# Fitting a minibinder to a Flavonifractor phosphatase

The surface covered by this binder has two chemical characters. On one side, neighboring phenylalanines form a greasy patch, and beside them runs a stretch of positively charged arginines and lysines. This mostly helical site belongs to a protein-tyrosine-phosphatase from Flavonifractor.

Target sequence: MTDSHTHILPGMDDGARDVETSLELLRMEREQGVDRVVFTPHFYREKEDVSSFLSRRCEALSRLEAAAAQLPARERVALPRWELGAEVAWMPNLADREELKDLCLGQSNYFLLELPFTPWRDQMISQLYELLGRGQFIPVIAHLDRYWDKQRKEQIEQLLHLGVPIQLSANILLKFFSRRKALQMIQQGQIFLLASDCHSLHHRPPNLGPAVKVVARKLGWRQARRLCRWAEDVSSKREEL

Starting minibinder, 70 residues long: QLYTPEDAADERELIRNDVEQLKEMIAQGSPKVPKGFQILVDILMEFYQKIGQPITREQATEKLKALIAQ

The two are predicted to dock like this:
């Protein structure tokens, strides 16, 4: 099982602060049946350019790999495998951004996109259409659930009609108040994948395993497997036939 | 498609977490507590139906009150 949205790399963002926390988060992922993770630290173009981000990401990965190499072999093989990506914050003229090639999930042409938390401007949807029209990169919309009560219903519907992958936060399946709406959207085919968006051991922990179990129990294993397949596919190199 | 003892154990754990969430809402004075309480009553009734021990809404309400008081 793949978790394609994580803040596990040490010291990159508001996620794991140190390597010890990173390793603990990886152990929690594996305990839940996650054998592959994508590290998706926040990328804010207004804070740094892509070369600075890639350099910091490389250094954080090297620190994690060095610490993992110090573990006994039995403990090291009990960690999930990992890939690199980014959670790309919305930026103007997204379709023109050549740096997207370096921000994709693993070896894919998908990138994780965090939309604004401010009211969405009408040009946002048209810029997403423009990006798709270029045929180079496909946005995976991060944590759509965080926009449900913040954005106009019409704009949410326009986003859903794009046909791009939509990610829900795993935690909303574990919250009794939001569970029914999440399950309805999954059943209607509006949601492509779940991911943890994990940041910490206690407040925002890895939780993809329990969330997928809720889907399997409420909607059946076929729906749960579909979500798991999408989570893998958005971060995997696709073979051409 | 069987509902196994493992399935029941996993659902008990989910319900425990749901009760803890309701207790947090109560402690914070959330105006959503009355609706949250009824949602959790429904969840308990569904669970007891699945394990072959169906209960009334009144019985589920009393169970939930007891769980909150722990």

All structures and outcomes here were computed rather than measured, so even the most plausible binding effects remain predictions.

At the start, the binder's first helix laid Leu22 and Met25 against the aromatic patch, target Phe176 and Phe177, while its second helix supplied Lys32, Lys35 and Ile39. Binder Asp7, Asp10 and Asp18 formed salt bridges with the basic stretch. A script then chose substitutions, and each candidate was built on and compared with the template, the best design up to that point.

## 1. D7M/L22F

Both substitutions fell in the first helix, where Asp7 formed a salt bridge with target Arg217 and Leu22 rested against target Phe176. The pair was computed to be strongly unfavorable, and the starting design remained the template. The candidate could not be placed reliably on the target. Losing the charge or crowding the aromatic patch could each explain that, but the effects were not separated.

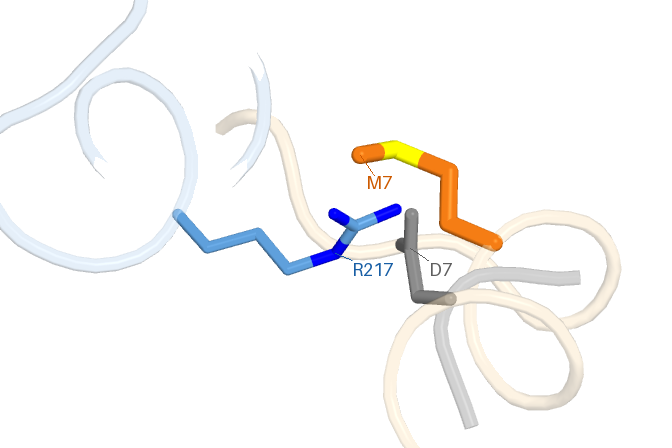
D7M beside target Arg217, with the candidate laid onto the earlier design's pose, the old side chain in gray, the new one in orange and the target residue in blue. Dashes in these pictures mark polar contacts in a single prediction; the text counts only contacts that most of the models share.

## 2. L40V

Leu40, in the binder's second helix, had no consistent contact with the target. Shortening it to valine brought a predicted gain, and this candidate became the template. Val40 now sat against target Phe176, and binder Asp7 gained packing with target Arg217. The smaller side chain may have let the helix settle more snugly around the ring.

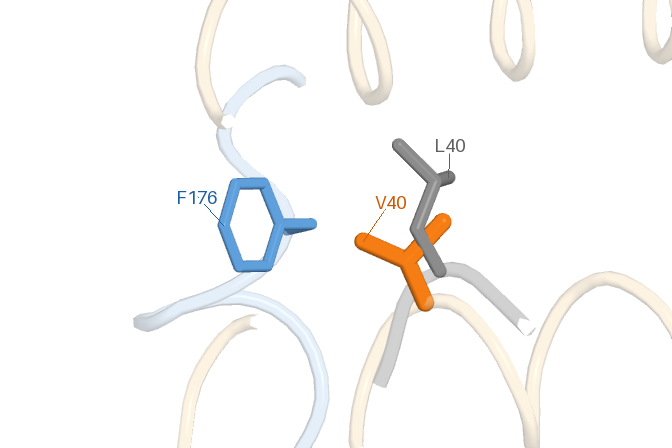
L40V with target Phe176.

## 3. K35Q

Binder Lys35 lay against target Phe177 from the second helix. Replacing it with glutamine was predicted to be harmless but no improvement, so the template was kept. Gln35 still met the ring, although a salt bridge between binder Glu46 and target Lys218 disappeared. The ring contact probably relied on the side chain's methylene groups more than on its charge.

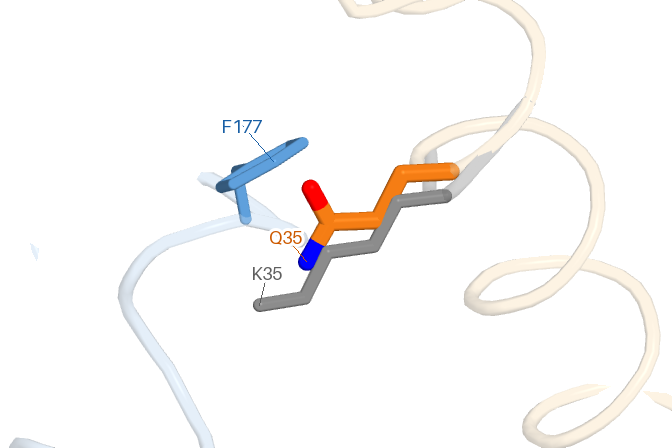
K35Q with target Phe177.

## 4. I43M

Farther along the second helix, Ile43 only grazed target Phe176 and Arg179. With methionine there, the modelled interface deteriorated, and the substitution was dropped. Met43 brushed the same residues just as lightly, so the contacts do not explain the result.

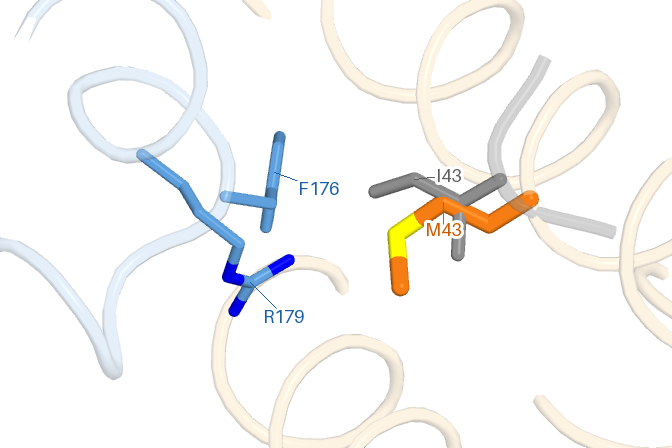
I43M near target Phe176 and Arg179.

## 5. I39L

Ile39, also in the second helix, touched both target Phe176 and Phe177. Exchanging it for its isomer leucine was computed to be unfavorable, and isoleucine stayed. Leu39 reached both rings too, leaving no obvious cause. Moving the side chain's branch point may have altered the fit without changing its partners.

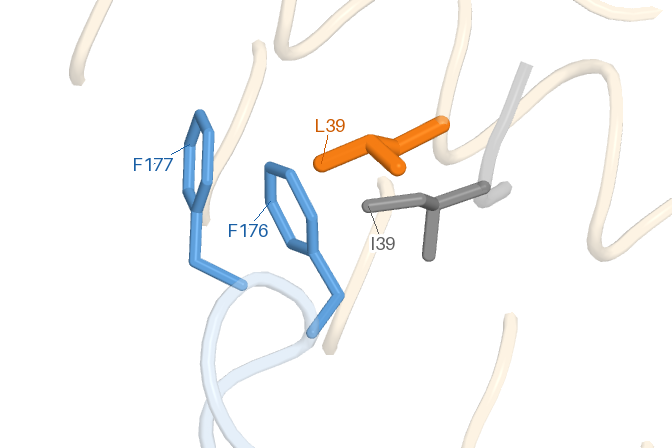
I39L with target Phe176 and Phe177.

## 6. K32L/K35M

This candidate put hydrophobic residues in place of second-helix Lys32 and Lys35, which both leaned on target Phe177. The result was a predicted loss, and neither substitution was kept. Both new side chains still touched the ring. Binder Glu11 gained a salt bridge to target Arg217, while binder Glu46 lost its bridge to target Lys218. That same bridge had vanished harmlessly with K35Q, so it is an unlikely explanation. Perhaps this edge of the patch suits side chains with polar tips that can face water.

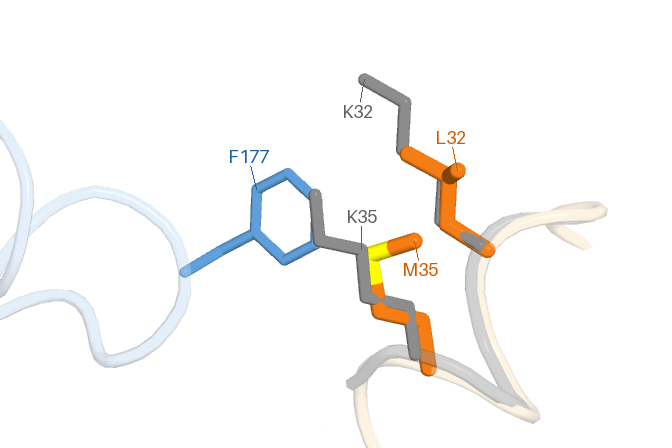
K32L/K35M with target Phe177.

## 7. G36W

Gly36, in the second helix, made only glancing contact with target Phe176 and Phe177. Introducing tryptophan was predicted to be severely damaging, and the template stood. No dependable binding arrangement emerged. Having no side chain, glycine probably left room for the target's rings that a bulky indole would take away.

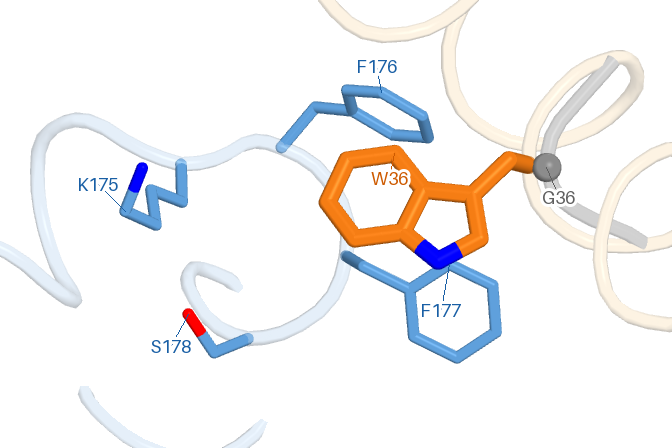
G36W laid onto the earlier design's pose, with target Lys175, Phe176, Phe177 and Ser178.

## 8. D7E/D18Y

In the template's first helix, Asp7 lay against target Arg217, while Asp18 touched target Phe176 and formed a salt bridge with Arg179. Changing them to glutamate and tyrosine was predicted to be advantageous, and both substitutions joined L40V in the template.

Glu7 stayed against Arg217. Tyr18 spread across target Leu174, Lys175, Phe176 and Arg179, hydrogen bonding to Arg179 and the backbone of Leu173. Binder Tyr3 and Glu11 came to rest on target Arg217, and Glu11 traded a salt bridge with Lys218 for one with Arg179. Binder Asp10 lost its bridge to Arg217, and Leu14 its contact with Arg179. This candidate alone could not show which substitution deserved the credit.

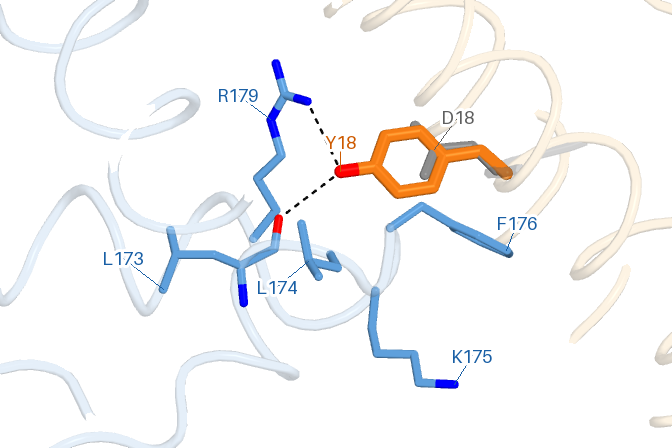
D18Y with target Leu173, Leu174, Lys175, Phe176 and Arg179.

## 9. E11W

First-helix Glu11 now formed salt bridges with target Arg179 and Arg217, and also lay along the latter. Tryptophan in its place produced a large predicted loss and was discarded. The binder had no convincing position on the target, plausibly because a large neutral ring could neither pair with the arginines' charges nor fit between them.

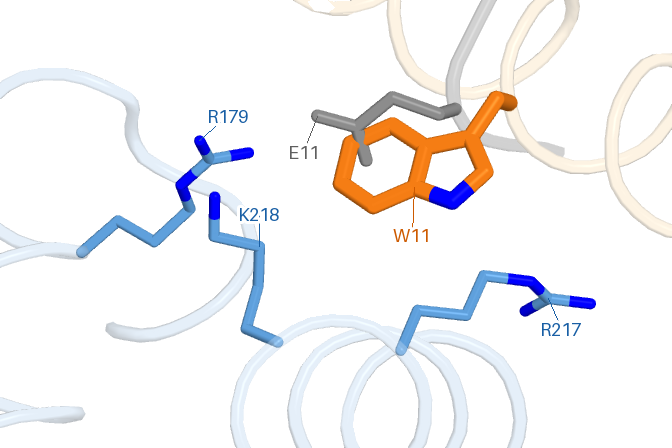
E11W with target Arg179, Arg217 and Lys218.

## 10. L14F

One helical turn along, binder Leu14 nestled against target Leu174. Phenylalanine here was predicted to be very harmful, so leucine was retained. The modelled complex was too uncertain to assign new contacts. Both residues are hydrophobic, which suggests that the trouble lay in the ring's size or rigid shape.

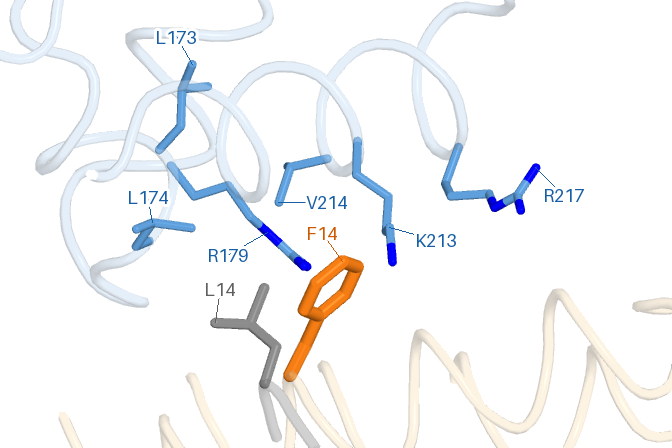
L14F with target Leu173, Leu174, Arg179, Lys213, Val214 and Arg217.

## 11. Y18D

Binder Tyr18 covered target Leu174 through Phe176 and hydrogen bonded to Leu173 and Arg179. When it was returned to aspartate, the modelled interface improved, giving a new template that carried D7E/L40V.

Asp18 touched Phe176 and restored its salt bridge with Arg179. Binder Leu14 regained contact with Arg179, Glu11 switched from Arg179 back to target Lys218, and binder Asp10 lost its bridge to target Lys213. A compact charge partner for Arg179 seemed to be worth more than tyrosine's broader reach. This candidate also differed from candidate 2 only by D7E, identifying that substitution as the helpful half of the earlier pair.

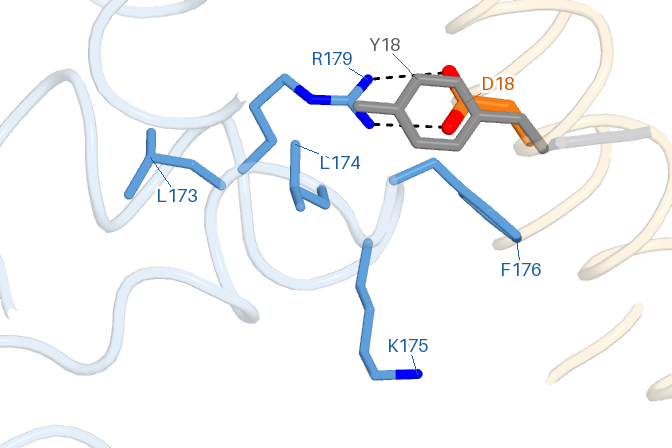
Y18D with target Leu173, Leu174, Lys175, Phe176 and Arg179.

## 12. Y3I

Tyr3, in the loop before the first helix, rested on target Arg217. Isoleucine was computed to be highly unfavorable there and was not adopted. Ile3 made no lasting target contact. Binder Asp10 engaged Arg217, but Leu14 lost touch with target Leu174, and binder Lys50 came near the like-charged target Lys218. A flat aromatic ring probably suited the arginine better than a short, branched side chain did.

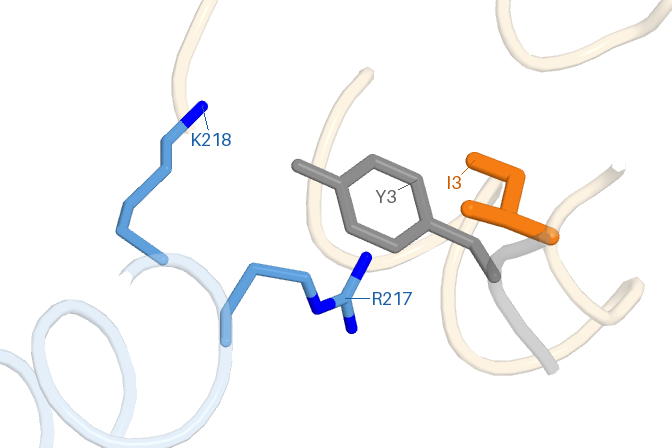
Y3I with target Arg217 and Lys218.

## 13. E7R

This substitution reversed the charge of binder Glu7, which ran alongside target Arg217. The modelled interface deteriorated sharply, and glutamate stayed. Arg7 hydrogen bonded to the backbone of Arg217, and binder Asp10 gained packing and a salt bridge with that residue, but Tyr3 and Glu11 both lost hold of it. An added positive charge may have pushed the target's arginine away from those partners.

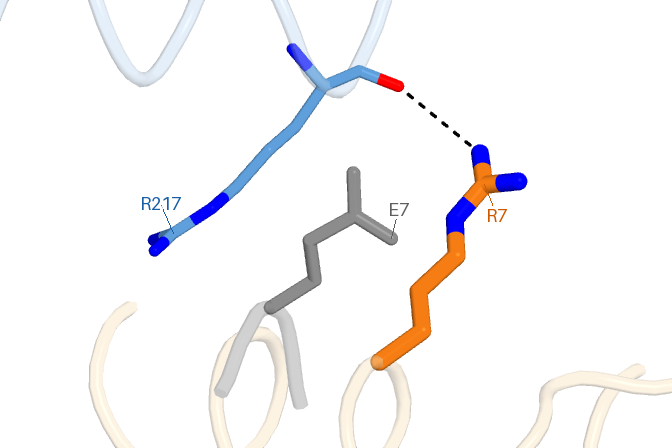
E7R with target Arg217.

## 14. E7W/D42S

Here binder Glu7, against target Arg217, became tryptophan, while second-helix Asp42, which had no stable target contact, became serine. Together they gave a large predicted loss, leaving the template unchanged. Trp7 lay on Arg217 and hydrogen bonded to its backbone, while Ser42 remained unengaged. As with E7R, binder Asp10 gained contact with Arg217 and Tyr3 lost it. That resemblance points toward position 7, though an effect of D42S cannot be excluded.

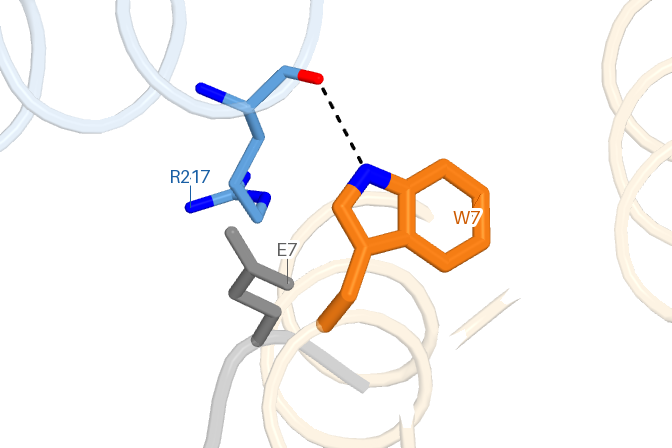
E7W with target Arg217.

## 15. D18M

Binder Asp18 sat against target Phe176 and paired with the charge of Arg179. Methionine was predicted to be highly damaging and was rejected. No trustworthy bound arrangement was found. Aspartate and tyrosine had each offered Arg179 a polar partner, and methionine's inability to do the same is a likely reason.

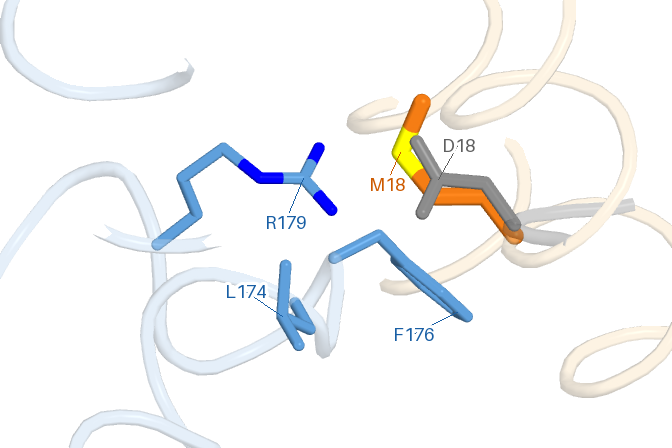
D18M laid onto the earlier design's pose, with target Leu174, Phe176 and Arg179.

## What the predictions favor

The best design was candidate 11, carrying D7E/L40V. It was a large predicted gain over the start, and its interface was modelled with confidence.

Final sequence: QLYTPEEAADERELIRNDVEQLKEMIAQGSPKVPKGFQIVVDILMEFYQKIGQPITREQATEKLKALIAQ

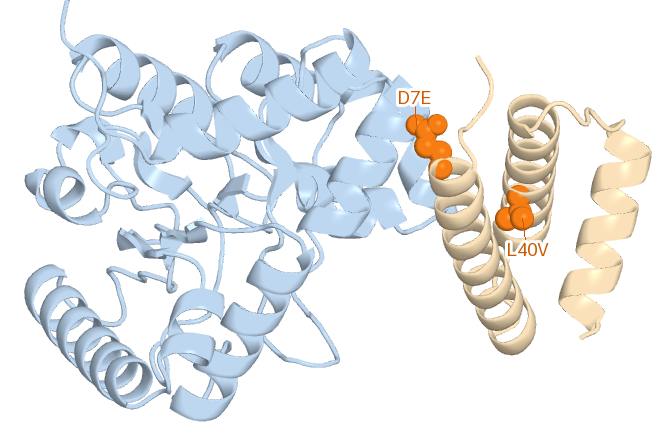
The whole final complex, with the target in pale blue, the binder in pale orange and the side chains that differ from the start as orange spheres.

Around target Phe176 and Phe177, the predictions favor a close-fitting cradle on the binder, with valine at position 40, isoleucine at 39 and glycine leaving room at 36. Lys32 and Lys35 line the edge, where glutamine was tolerated at 35. Binder Leu22 and Met25 add hydrophobic contact and Gln21 hydrogen bonds to the target backbone, although none of these three was varied alone.

Along the basic stretch, the predictions favor acidic side chains on the binder: aspartate at 18 for target Arg179, glutamate at 11 for Arg217 and Lys218, and glutamate at 7 alongside Arg217. They also favor tyrosine at 3 against Arg217, and leucine at 14 against target Leu174 and Arg179. They argue against bulky rings at binder positions 11, 14 and 36, a positive charge at 7, a nonpolar side chain at 18, and making both 32 and 35 hydrophobic.